# Binder Notebook: A Helical Minibinder on the YgjP-like Metallopeptidase Domain

## The surface under the binder

The binder covers a largely nonpolar strip of the target, made by one long helix, a second helical stretch and a polar loop beside them. The target is the YgjP-like metallopeptidase domain-containing protein from Patescibacteria group, and the binder is a 66-residue minibinder. All structures and binding outcomes given here were computed; none was measured.

Target sequence: MHQLSEYQKKITLDKQVINHVKKIIRPIILFKLEEFNRYYNFSYNRVSIRHQKSRWGSCSSDGNLNFNCKLLCVRDELINYVVVHELCHLKEMNHSKKFWALVAETIPHYKELRRELKNIGN

Starting binder sequence: QMTLREFEELREALRHGILGVQEEKSNGKSFEEALEIVRKRLEADGFSPDIIKKVEKILRKAHEEQ

Backbone model:
């Protein structure tokens, strides 16, 4: 597999691509949510794919999960991390020690993945 | 329609396509040059012809409507 350049860390999506990207990434995110939630067994409501500049994902107090369509362009393990991050907010809304302990139950190396996502930017 | 495995293949191919065209254009290539480079990479990586065709169609449509 050809390795992508470090200079492509910031992901830019053309307006016309966004709709296709959402349609392709949505079933993948739904599958990952279901797989990880077999472990966590939390309840959530709506799942939405959005095009955002500031966040890879979010979880509302009502359990609505949002994911950035730019996740299509990151490697799979980073998608797993974001999915688990938002799932864990269903139980721990703050980034407390308890929150990170939940994340670590399925992604023990989450610190490296956080750093990688920060370096990619949004 | 598409299976999950086919969605995963399409996602990976499109990821390489979007980022690859962006990279090659930043290196001074025209869109058509960048697309040809990306197509050859996708072929060499073993993506199916149907998936490569879908990726090319998506990328070309986006370019034409800029």
């Amino acid at each position: 597999m050809h390795q992508l350049s470090e200079y492509q860390k910031k992901i830019t999506l053309d307006k016309q691509v966004i709709n296709h990207v959402k349609k392709i990434i949505r079933p993948i995110i739904l599958f990952k949510l279901e797989e990880f939630n077999r472990y966590y067994n939390f309840s959530y409501n709506r799942v939405s794919i959005r095009h955002q500049k500031s966040r890879w994902g979010s979880c509302s107090s009502d359990g609505n999960l949002n994911f950035n369509c730019k996740l299509l362009c990151v490697r799979d393990e980073l998608i797993n991390y974001v999915v688990v991050h938002e799932l864990c907010h269903l139980k721990e809304m703050n980034h407390s020690k308890k929150f990170w302990a939940l994340v670590a139950e399925t992604i023990p190396h989450y610190k490296e993945l956080r750093r990688e996502l920060k370096n990619i930017g949004n | 329609q598409m299976t999950l495995r086919e969605f995963e293949e399409l996602r990976e191919a499109l990821r390489h396509g979007i980022l690859g065209v962006q990279e090659e254009k930043s290196n001074g290539k025209s869109f058509e040059e960048a697309l040809e480079i990306v197509r050859k990479r996708l072929e060499a990586d073993g993506f199916s012809p149907d998936i490569i065709k879908k990726v090319e169609k998506i990328l070309r449509k986006a370019h034409e409507e800029q």

On the target, Ile24, Pro27, Ile28 and Phe31 formed the greasy part of the long helix. Leu72, Cys73 and Val74 lay alongside, and Lys10 to Asp14 formed the polar edge. The binder's first helix did most of the work: its Phe7 covered Ile24, Pro27 and Ile28, while its Arg11 hydrogen-bonded to the backbone of Leu72 and Val74. Its third helix added Ile58 against the target's His20. Edits were made in pairs, each pair on the best design so far, called the template.

## The first helix over Ile24, Ile28 and Phe31

Round 1 made the edits p.Leu4Ile and p.Leu14Phe, both on the first helix. The modelled interface improved by a wide margin, and the pair became the template. Leu4 had touched the target's Phe31; Ile4 reached Ile28 as well. Leu14 had rested on Leu72, whereas Phe14 met Ile24. The larger aromatic side chain probably suited this nonpolar strip, but the two edits were not separated.

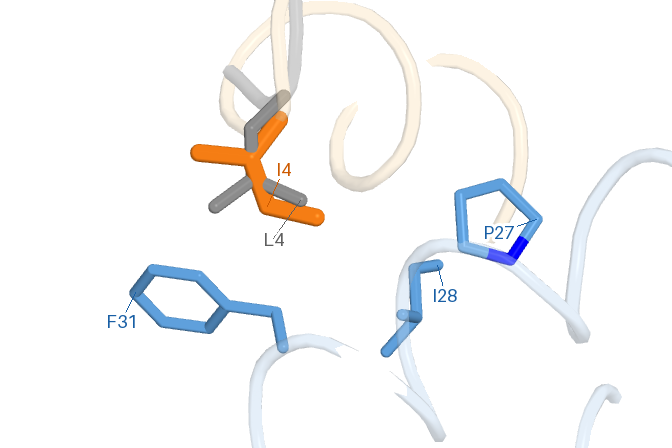
Close-up of p.Leu4Ile, with the old side chain gray, the new one orange, and the target's Pro27, Ile28 and Phe31 blue. Only one of the repeated predictions is pictured each time, with dashes for its possible hydrogen bonds; the text follows the consensus of the predictions, so the two can differ.

Round 2 made p.Leu19Gly on the first helix and p.Ile58Met on the third. Predicted affinity was far lower, and the template stayed. Leu19 had touched the target's Leu4 and Cys73, and Ile58 its His20. The variant's placement was too uncertain to read new contacts. Glycine has no side chain to cover a nonpolar surface, which may have contributed.

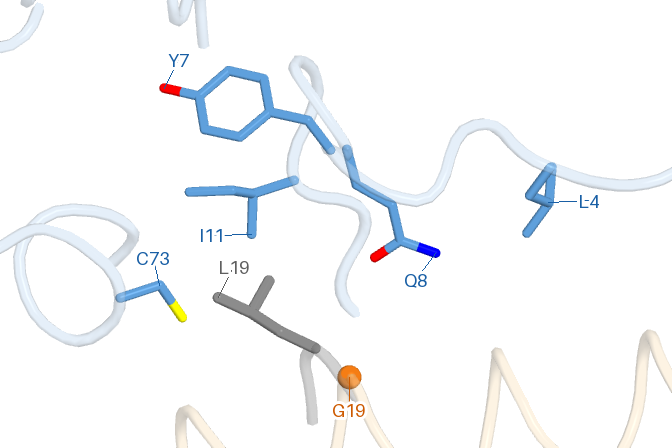
Close-up of p.Leu19Gly beside the target's Leu4, Tyr7, Gln8, Ile11 and Cys73.

Round 3 made p.Glu8Trp and p.Arg15Val. The pair was predicted to weaken binding severely, so the template was kept. Glu8 had touched Ile28 with its negative charge near the target's Asp76; Trp8 covered Ile28 and Phe31. Arg15 had touched the target's Leu4, Cys73 and Val74, while Val15 met Tyr7, Leu72 and Cys73. Phe14 gained Val21 and Leu72, but Arg11 lost Ile79 and Ile18 lost Leu13 and Cys73. Loss of the positive charge at position 15 is one possible cause.

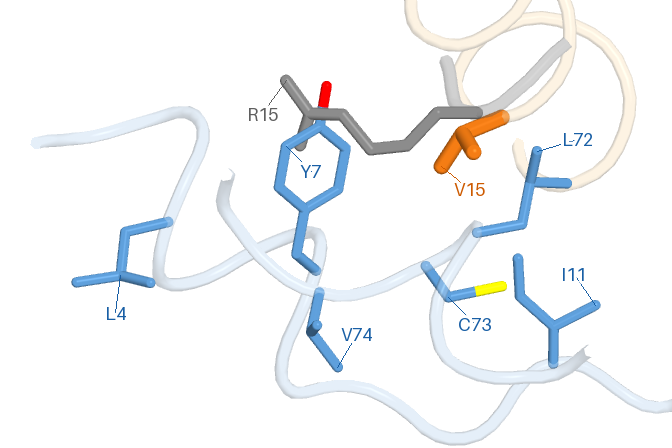
Close-up of p.Arg15Val beside the target's Leu4, Tyr7, Ile11, Leu72, Cys73 and Val74.

Round 4 made p.Phe7Ala and p.Lys25Arg. The modelled interaction got weaker, and the template was unchanged. Phe7 had covered Ile24, Pro27 and Ile28; Ala7 kept only Ile28. Position 25 had no steady contact with the target before or after. The small alanine probably left nonpolar surface uncovered.

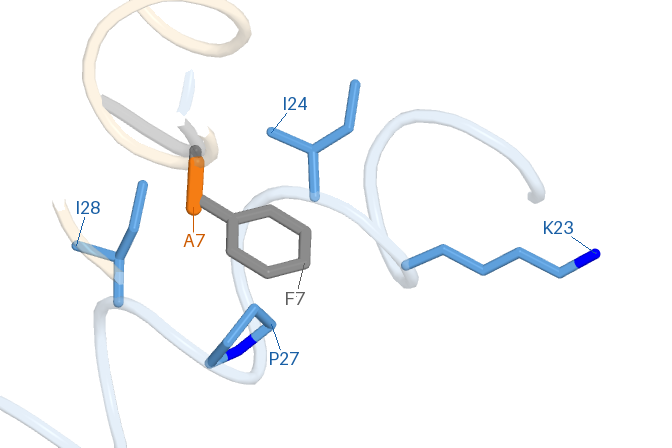
Close-up of p.Phe7Ala beside the target's Lys23, Ile24, Pro27 and Ile28.

Round 5 made p.Phe14Trp and, on the third helix, p.Leu59Ile. The modelled interface deteriorated sharply, and the template stood. Phe14 had rested on Ile24, and Leu59 had only grazed Val17. No reliable placement emerged for the variant, so its contacts are unknown. Tryptophan's extra bulk may have been hard to fit at position 14.

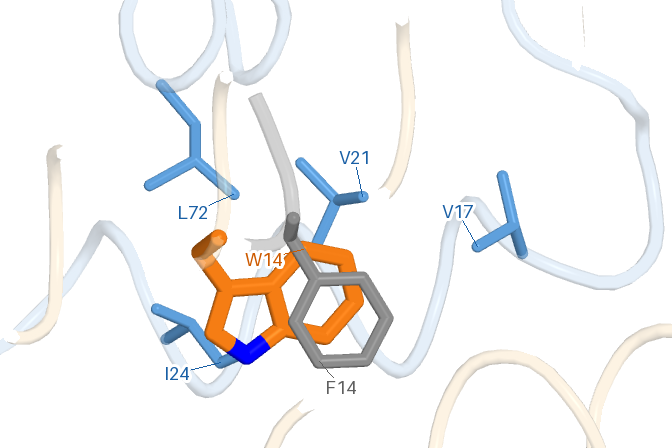
Close-up of p.Phe14Trp beside the target's Val17, Val21, Ile24 and Leu72.

## Both ends of the first helix, from Phe31 to the Lys10 loop

Round 6 made p.Ile4Val and p.Gln22Glu. Predicted affinity dropped a long way, leaving the template in place. Ile4 had touched Ile28 and Phe31, and the Gln22 side chain had hydrogen-bonded to the backbone of the target's Lys10 and Thr12. The model could not settle the variant's position. Glu22 brought a negative charge toward the loop that holds the target's Asp14, a plausible source of trouble.

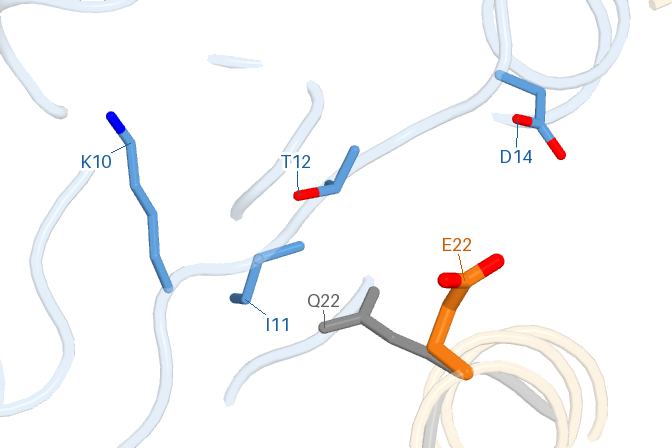
Close-up of p.Gln22Glu, the variant laid onto the earlier design's pose, beside the target's Lys10, Ile11, Thr12 and Asp14.

Round 7 made p.Phe7Arg and p.Arg15Gln. Binding was predicted to weaken greatly, and the template did not change. Phe7 had lain over Ile24, Pro27 and Ile28, and Arg15 against the target's Leu4, Cys73 and Val74. The variant's pose was not trustworthy enough to show replacements. Arg7 put a charge where the target offered mostly nonpolar surface, which probably counted against it.

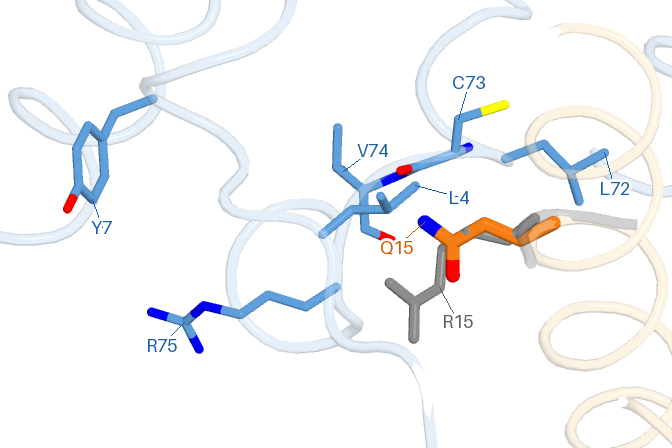
Close-up of p.Arg15Gln beside the target's Leu4, Tyr7, Leu72, Cys73, Val74 and Arg75.

Round 8 made p.Ile4Met and p.Glu23Tyr. The modelled interaction became much weaker, so the template carried on. Met4 held Ile28 and Phe31 and added Pro27. Glu23 had grazed the target's His2, while Tyr23 met Tyr7. Phe14 gained Val21 and Leu72, and Ala62 gained the target's Gln16, but Phe7 lost Ile24 and Ile28. These contacts do not account for so large a drop.

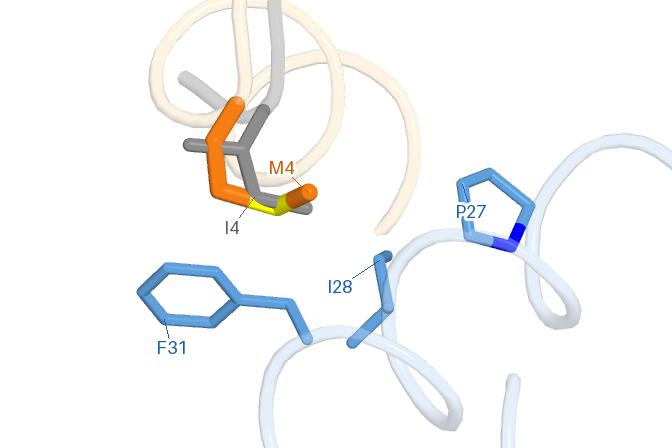
Close-up of p.Ile4Met beside the target's Pro27, Ile28 and Phe31.

Round 9 made p.His16Gln and p.Gln22His. The modelled interface deteriorated heavily, and the template remained. His16 had touched the target's Leu4, and Gln22 had hydrogen-bonded to the backbone of Lys10 and Thr12; neither replacement made a steady contact. Phe14 gained Val21 and Leu72, while Phe7 lost Ile24, Arg15 lost Val74 and Ile18 lost Leu13. The missing hydrogen bonds at the polar edge may explain part of the loss.

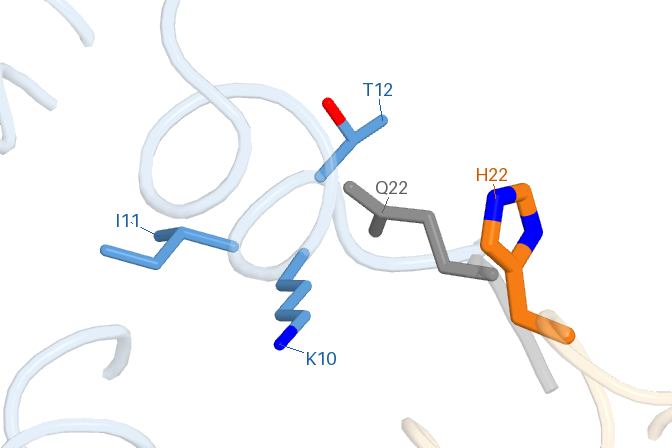
Close-up of p.Gln22His beside the target's Lys10, Ile11 and Thr12.

## The first helix beside Leu13, Asp14 and Cys73

Round 10 made p.Ile18Tyr on the first helix and p.Lys61Asp on the third. Predicted affinity was higher, and the pair entered the template. Ile18 had touched Leu13, Val17 and Cys73. Tyr18 kept Leu13 and Val17 and hydrogen-bonded to the target's Asp14, including its backbone. Phe14 gained Val17, Val21 and Leu72, whereas Leu19 lost Cys73, Gln22 lost the Thr12 backbone and Gln66 lost Asp14. Position 61 had no steady contact either way. Tyrosine, part aromatic and part polar, seems suited to this mixed spot.

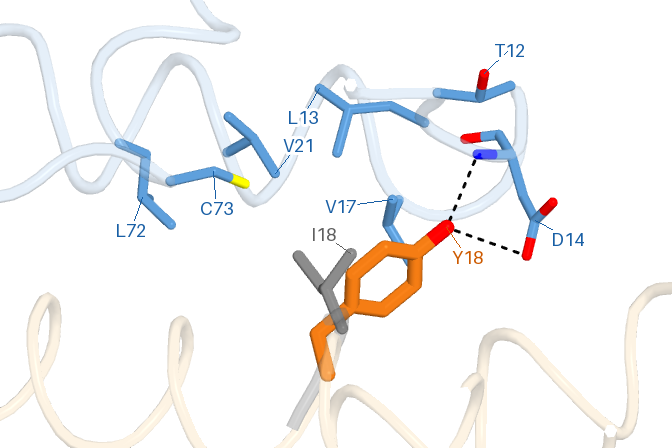
Close-up of p.Ile18Tyr beside the target's Thr12, Leu13, Asp14, Val17, Val21, Leu72 and Cys73.

Round 11 made p.Glu8Phe and p.Arg15Lys. The modelled interaction got stronger, and both edits were carried forward in the template. Glu8 had touched Ile28 with its charge near the target's Asp76; Phe8 covered Ile28, Phe31 and Lys32. Arg15 had met Cys73 and Val74, and Lys15 kept only Cys73. Ile4 gained Pro27 and Arg11 lost Ile79. Replacing a like charge with a nonpolar ring is a reasonable explanation, though the edits were not tested apart.

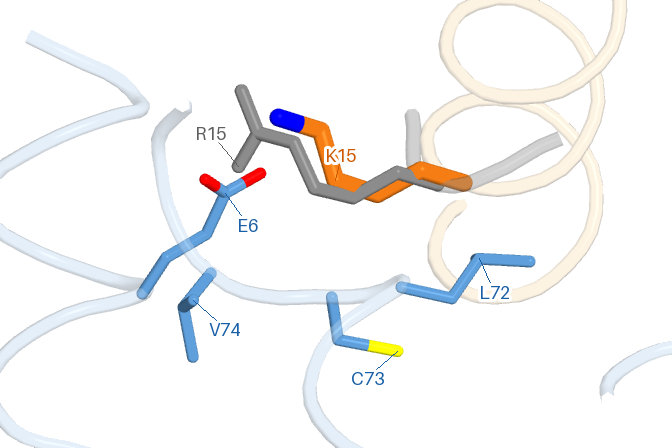
Close-up of p.Arg15Lys beside the target's Glu6, Leu72, Cys73 and Val74.

Round 12 made p.Phe8Met and p.Tyr18Phe. The pair was predicted to weaken binding by a large amount, and the template was retained. Met8 kept Ile28 and Phe31 but lost Lys32. Phe18 kept Leu13 and Val17 but lost both hydrogen bonds to Asp14. Elsewhere, Ile4 lost Pro27, Phe7 lost Ile24 and Phe14 lost Val17. The missing hydroxyl at position 18 probably mattered.

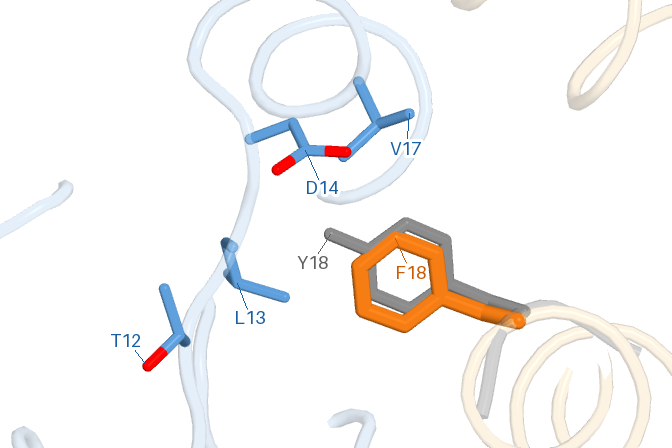
Close-up of p.Tyr18Phe beside the target's Thr12, Leu13, Asp14 and Val17.

## Arg11 by Leu72, and the third helix by His20

Round 13 made p.Arg11Tyr and p.Ile58Lys. The modelled interface deteriorated drastically, with no change to the template. Arg11 had touched Ile24, Ile28 and Leu72 while hydrogen-bonding to the backbone of Leu72 and Val74; Ile58 had rested on His20. The variant's placement was unclear. Tyrosine lacks arginine's charge and has fewer hydrogen-bonding groups, so it was probably a poor stand-in.

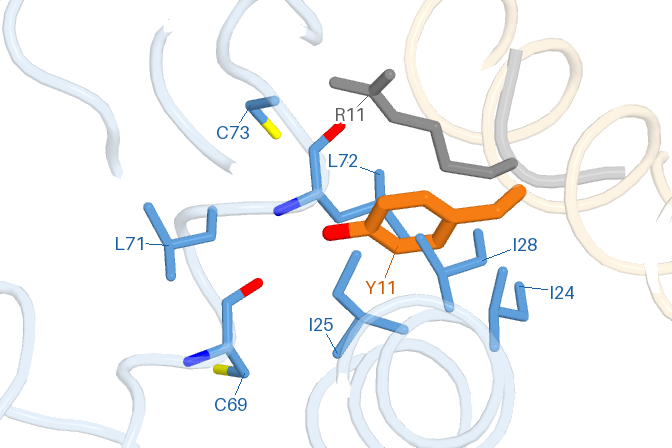
Close-up of p.Arg11Tyr, the variant laid onto the earlier design's pose, beside the target's Ile24, Ile25, Ile28, Cys69, Leu71, Leu72 and Cys73.

Round 14 made p.Ile4Leu and p.Ile58Leu. Predicted affinity was much lower, and the template held. Ile4 had touched Pro27, Ile28 and Phe31, but Leu4 kept only Phe31. Leu58 still met His20. The two side chains are equal in size, so a difference in shape at position 4 may be involved.

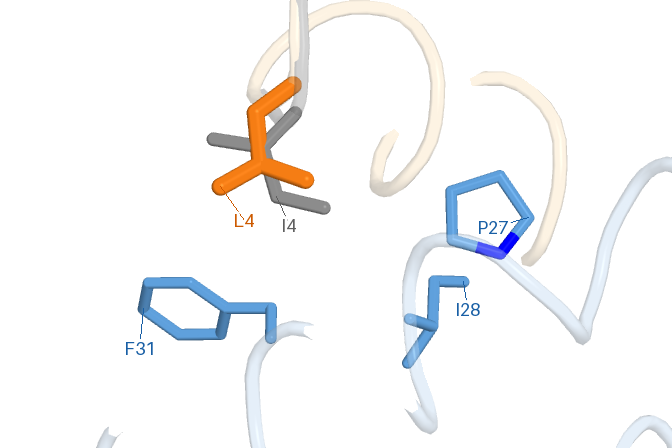
Close-up of p.Ile4Leu beside the target's Pro27, Ile28 and Phe31.

Round 15 made p.Leu10Pro and p.Ile58Val. The modelled interaction weakened profoundly, and the template was left alone. Leu10 had covered Ile24, and Ile58 had met His20. The variant could not be placed with confidence. Proline usually disrupts the middle of a helix, which is a likely cause here.

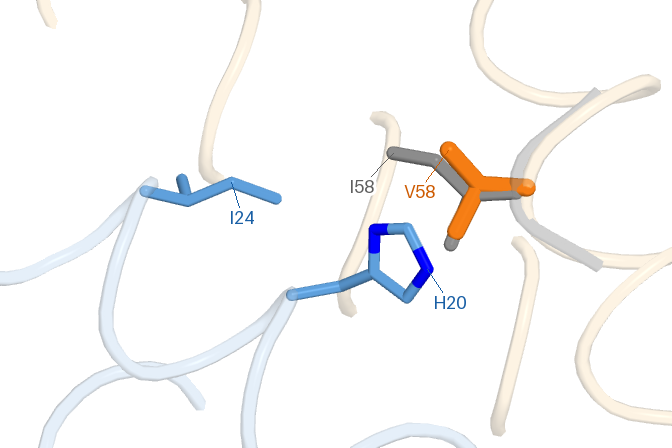
Close-up of p.Ile58Val, the variant laid onto the earlier design's pose, beside the target's His20 and Ile24.

Round 16 made p.Ile58Val and p.Gln66Tyr. Binding was predicted to weaken, though by less than in Round 15, and the template persisted. Val58 kept His20. Gln66 had rested on the target's Gln16, which Tyr66 only grazed, and Phe14 lost Val17. Valine's smaller side chain may have covered the surface less well.

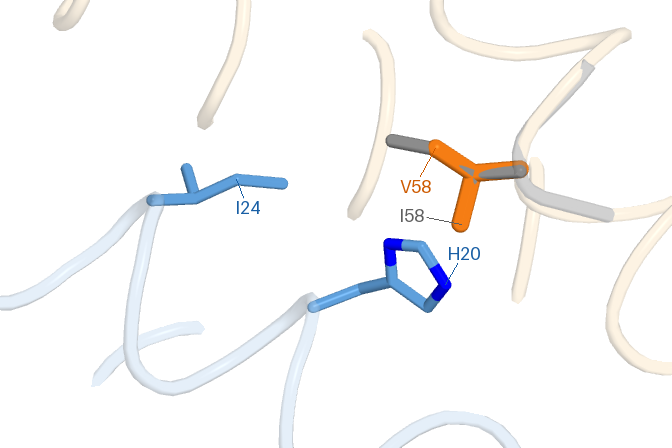
Close-up of p.Ile58Val beside the target's His20 and Ile24.

Round 17 made p.Arg11Lys and p.Tyr18Ile. The modelled interface was much poorer, and the template was not replaced. Lys11 kept Ile28, Leu72 and the Val74 backbone bond but lost Ile24 and the bond to the Leu72 backbone. Ile18 gave up both Asp14 hydrogen bonds and only skimmed Leu13, Val17, Val21 and Leu72. Gln22 gained bonds to the backbone of Thr12 and Asp14, and Phe14 exchanged Val17 for His20, while Ile4 lost Pro27. Lost hydrogen bonding at both edited positions probably outweighed those gains.

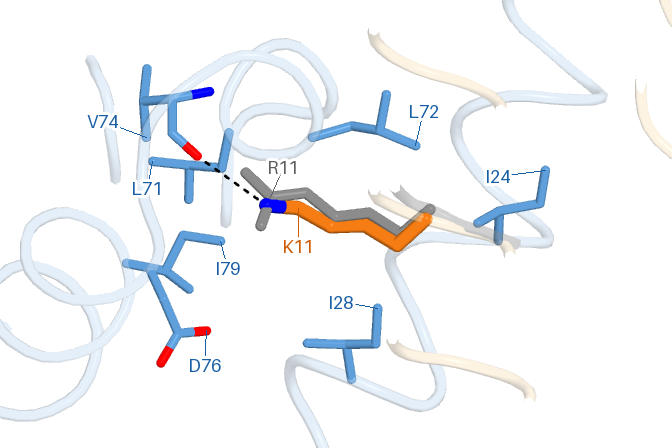
Close-up of p.Arg11Lys beside the target's Ile24, Ile28, Leu71, Leu72, Val74, Asp76 and Ile79.

## The assembled interface and what it asks for

The best design was the template from Round 11, with Ile4, Phe8, Phe14, Lys15, Tyr18 and Asp61 in place of the starting residues. Its predicted affinity was far higher than that of the starting binder.

Best binder sequence: QMTIREFFELREAFKHGYLGVQEEKSNGKSFEEALEIVRKRLEADGFSPDIIKKVEKILRDAHEEQ

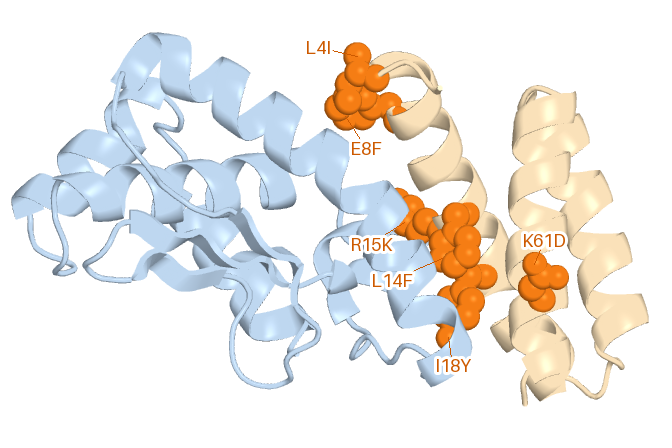
The whole final complex, with the target pale blue, the binder pale orange, and the side chains that differ from the start shown as orange spheres.

The predictions favor a nonpolar first helix over the target's Ile24, Pro27, Ile28 and Phe31. Isoleucine at 4, phenylalanine at 7, 8 and 14, and leucine at 10 filled that role. Alanine or arginine at 7, tryptophan at 14 and proline at 10 all appeared in weaker pairs. At position 4, valine, methionine and leucine did too, always beside a second edit.

Along the polar edges, the predictions favor arginine at 11 for the backbone of Leu72 and Val74, tyrosine at 18 for Asp14, and glutamine at 22 for the nearby loop. A positive side chain at 15 also looks wise, since valine and glutamine there came with large losses. On the third helix, isoleucine at 58 against His20 is the safest choice, although its substitutes were never tested alone.

What to avoid, as far as these paired edits can show, is a charge over the greasy strip, a negative charge near Asp76 or Asp14, and any break in the first helix.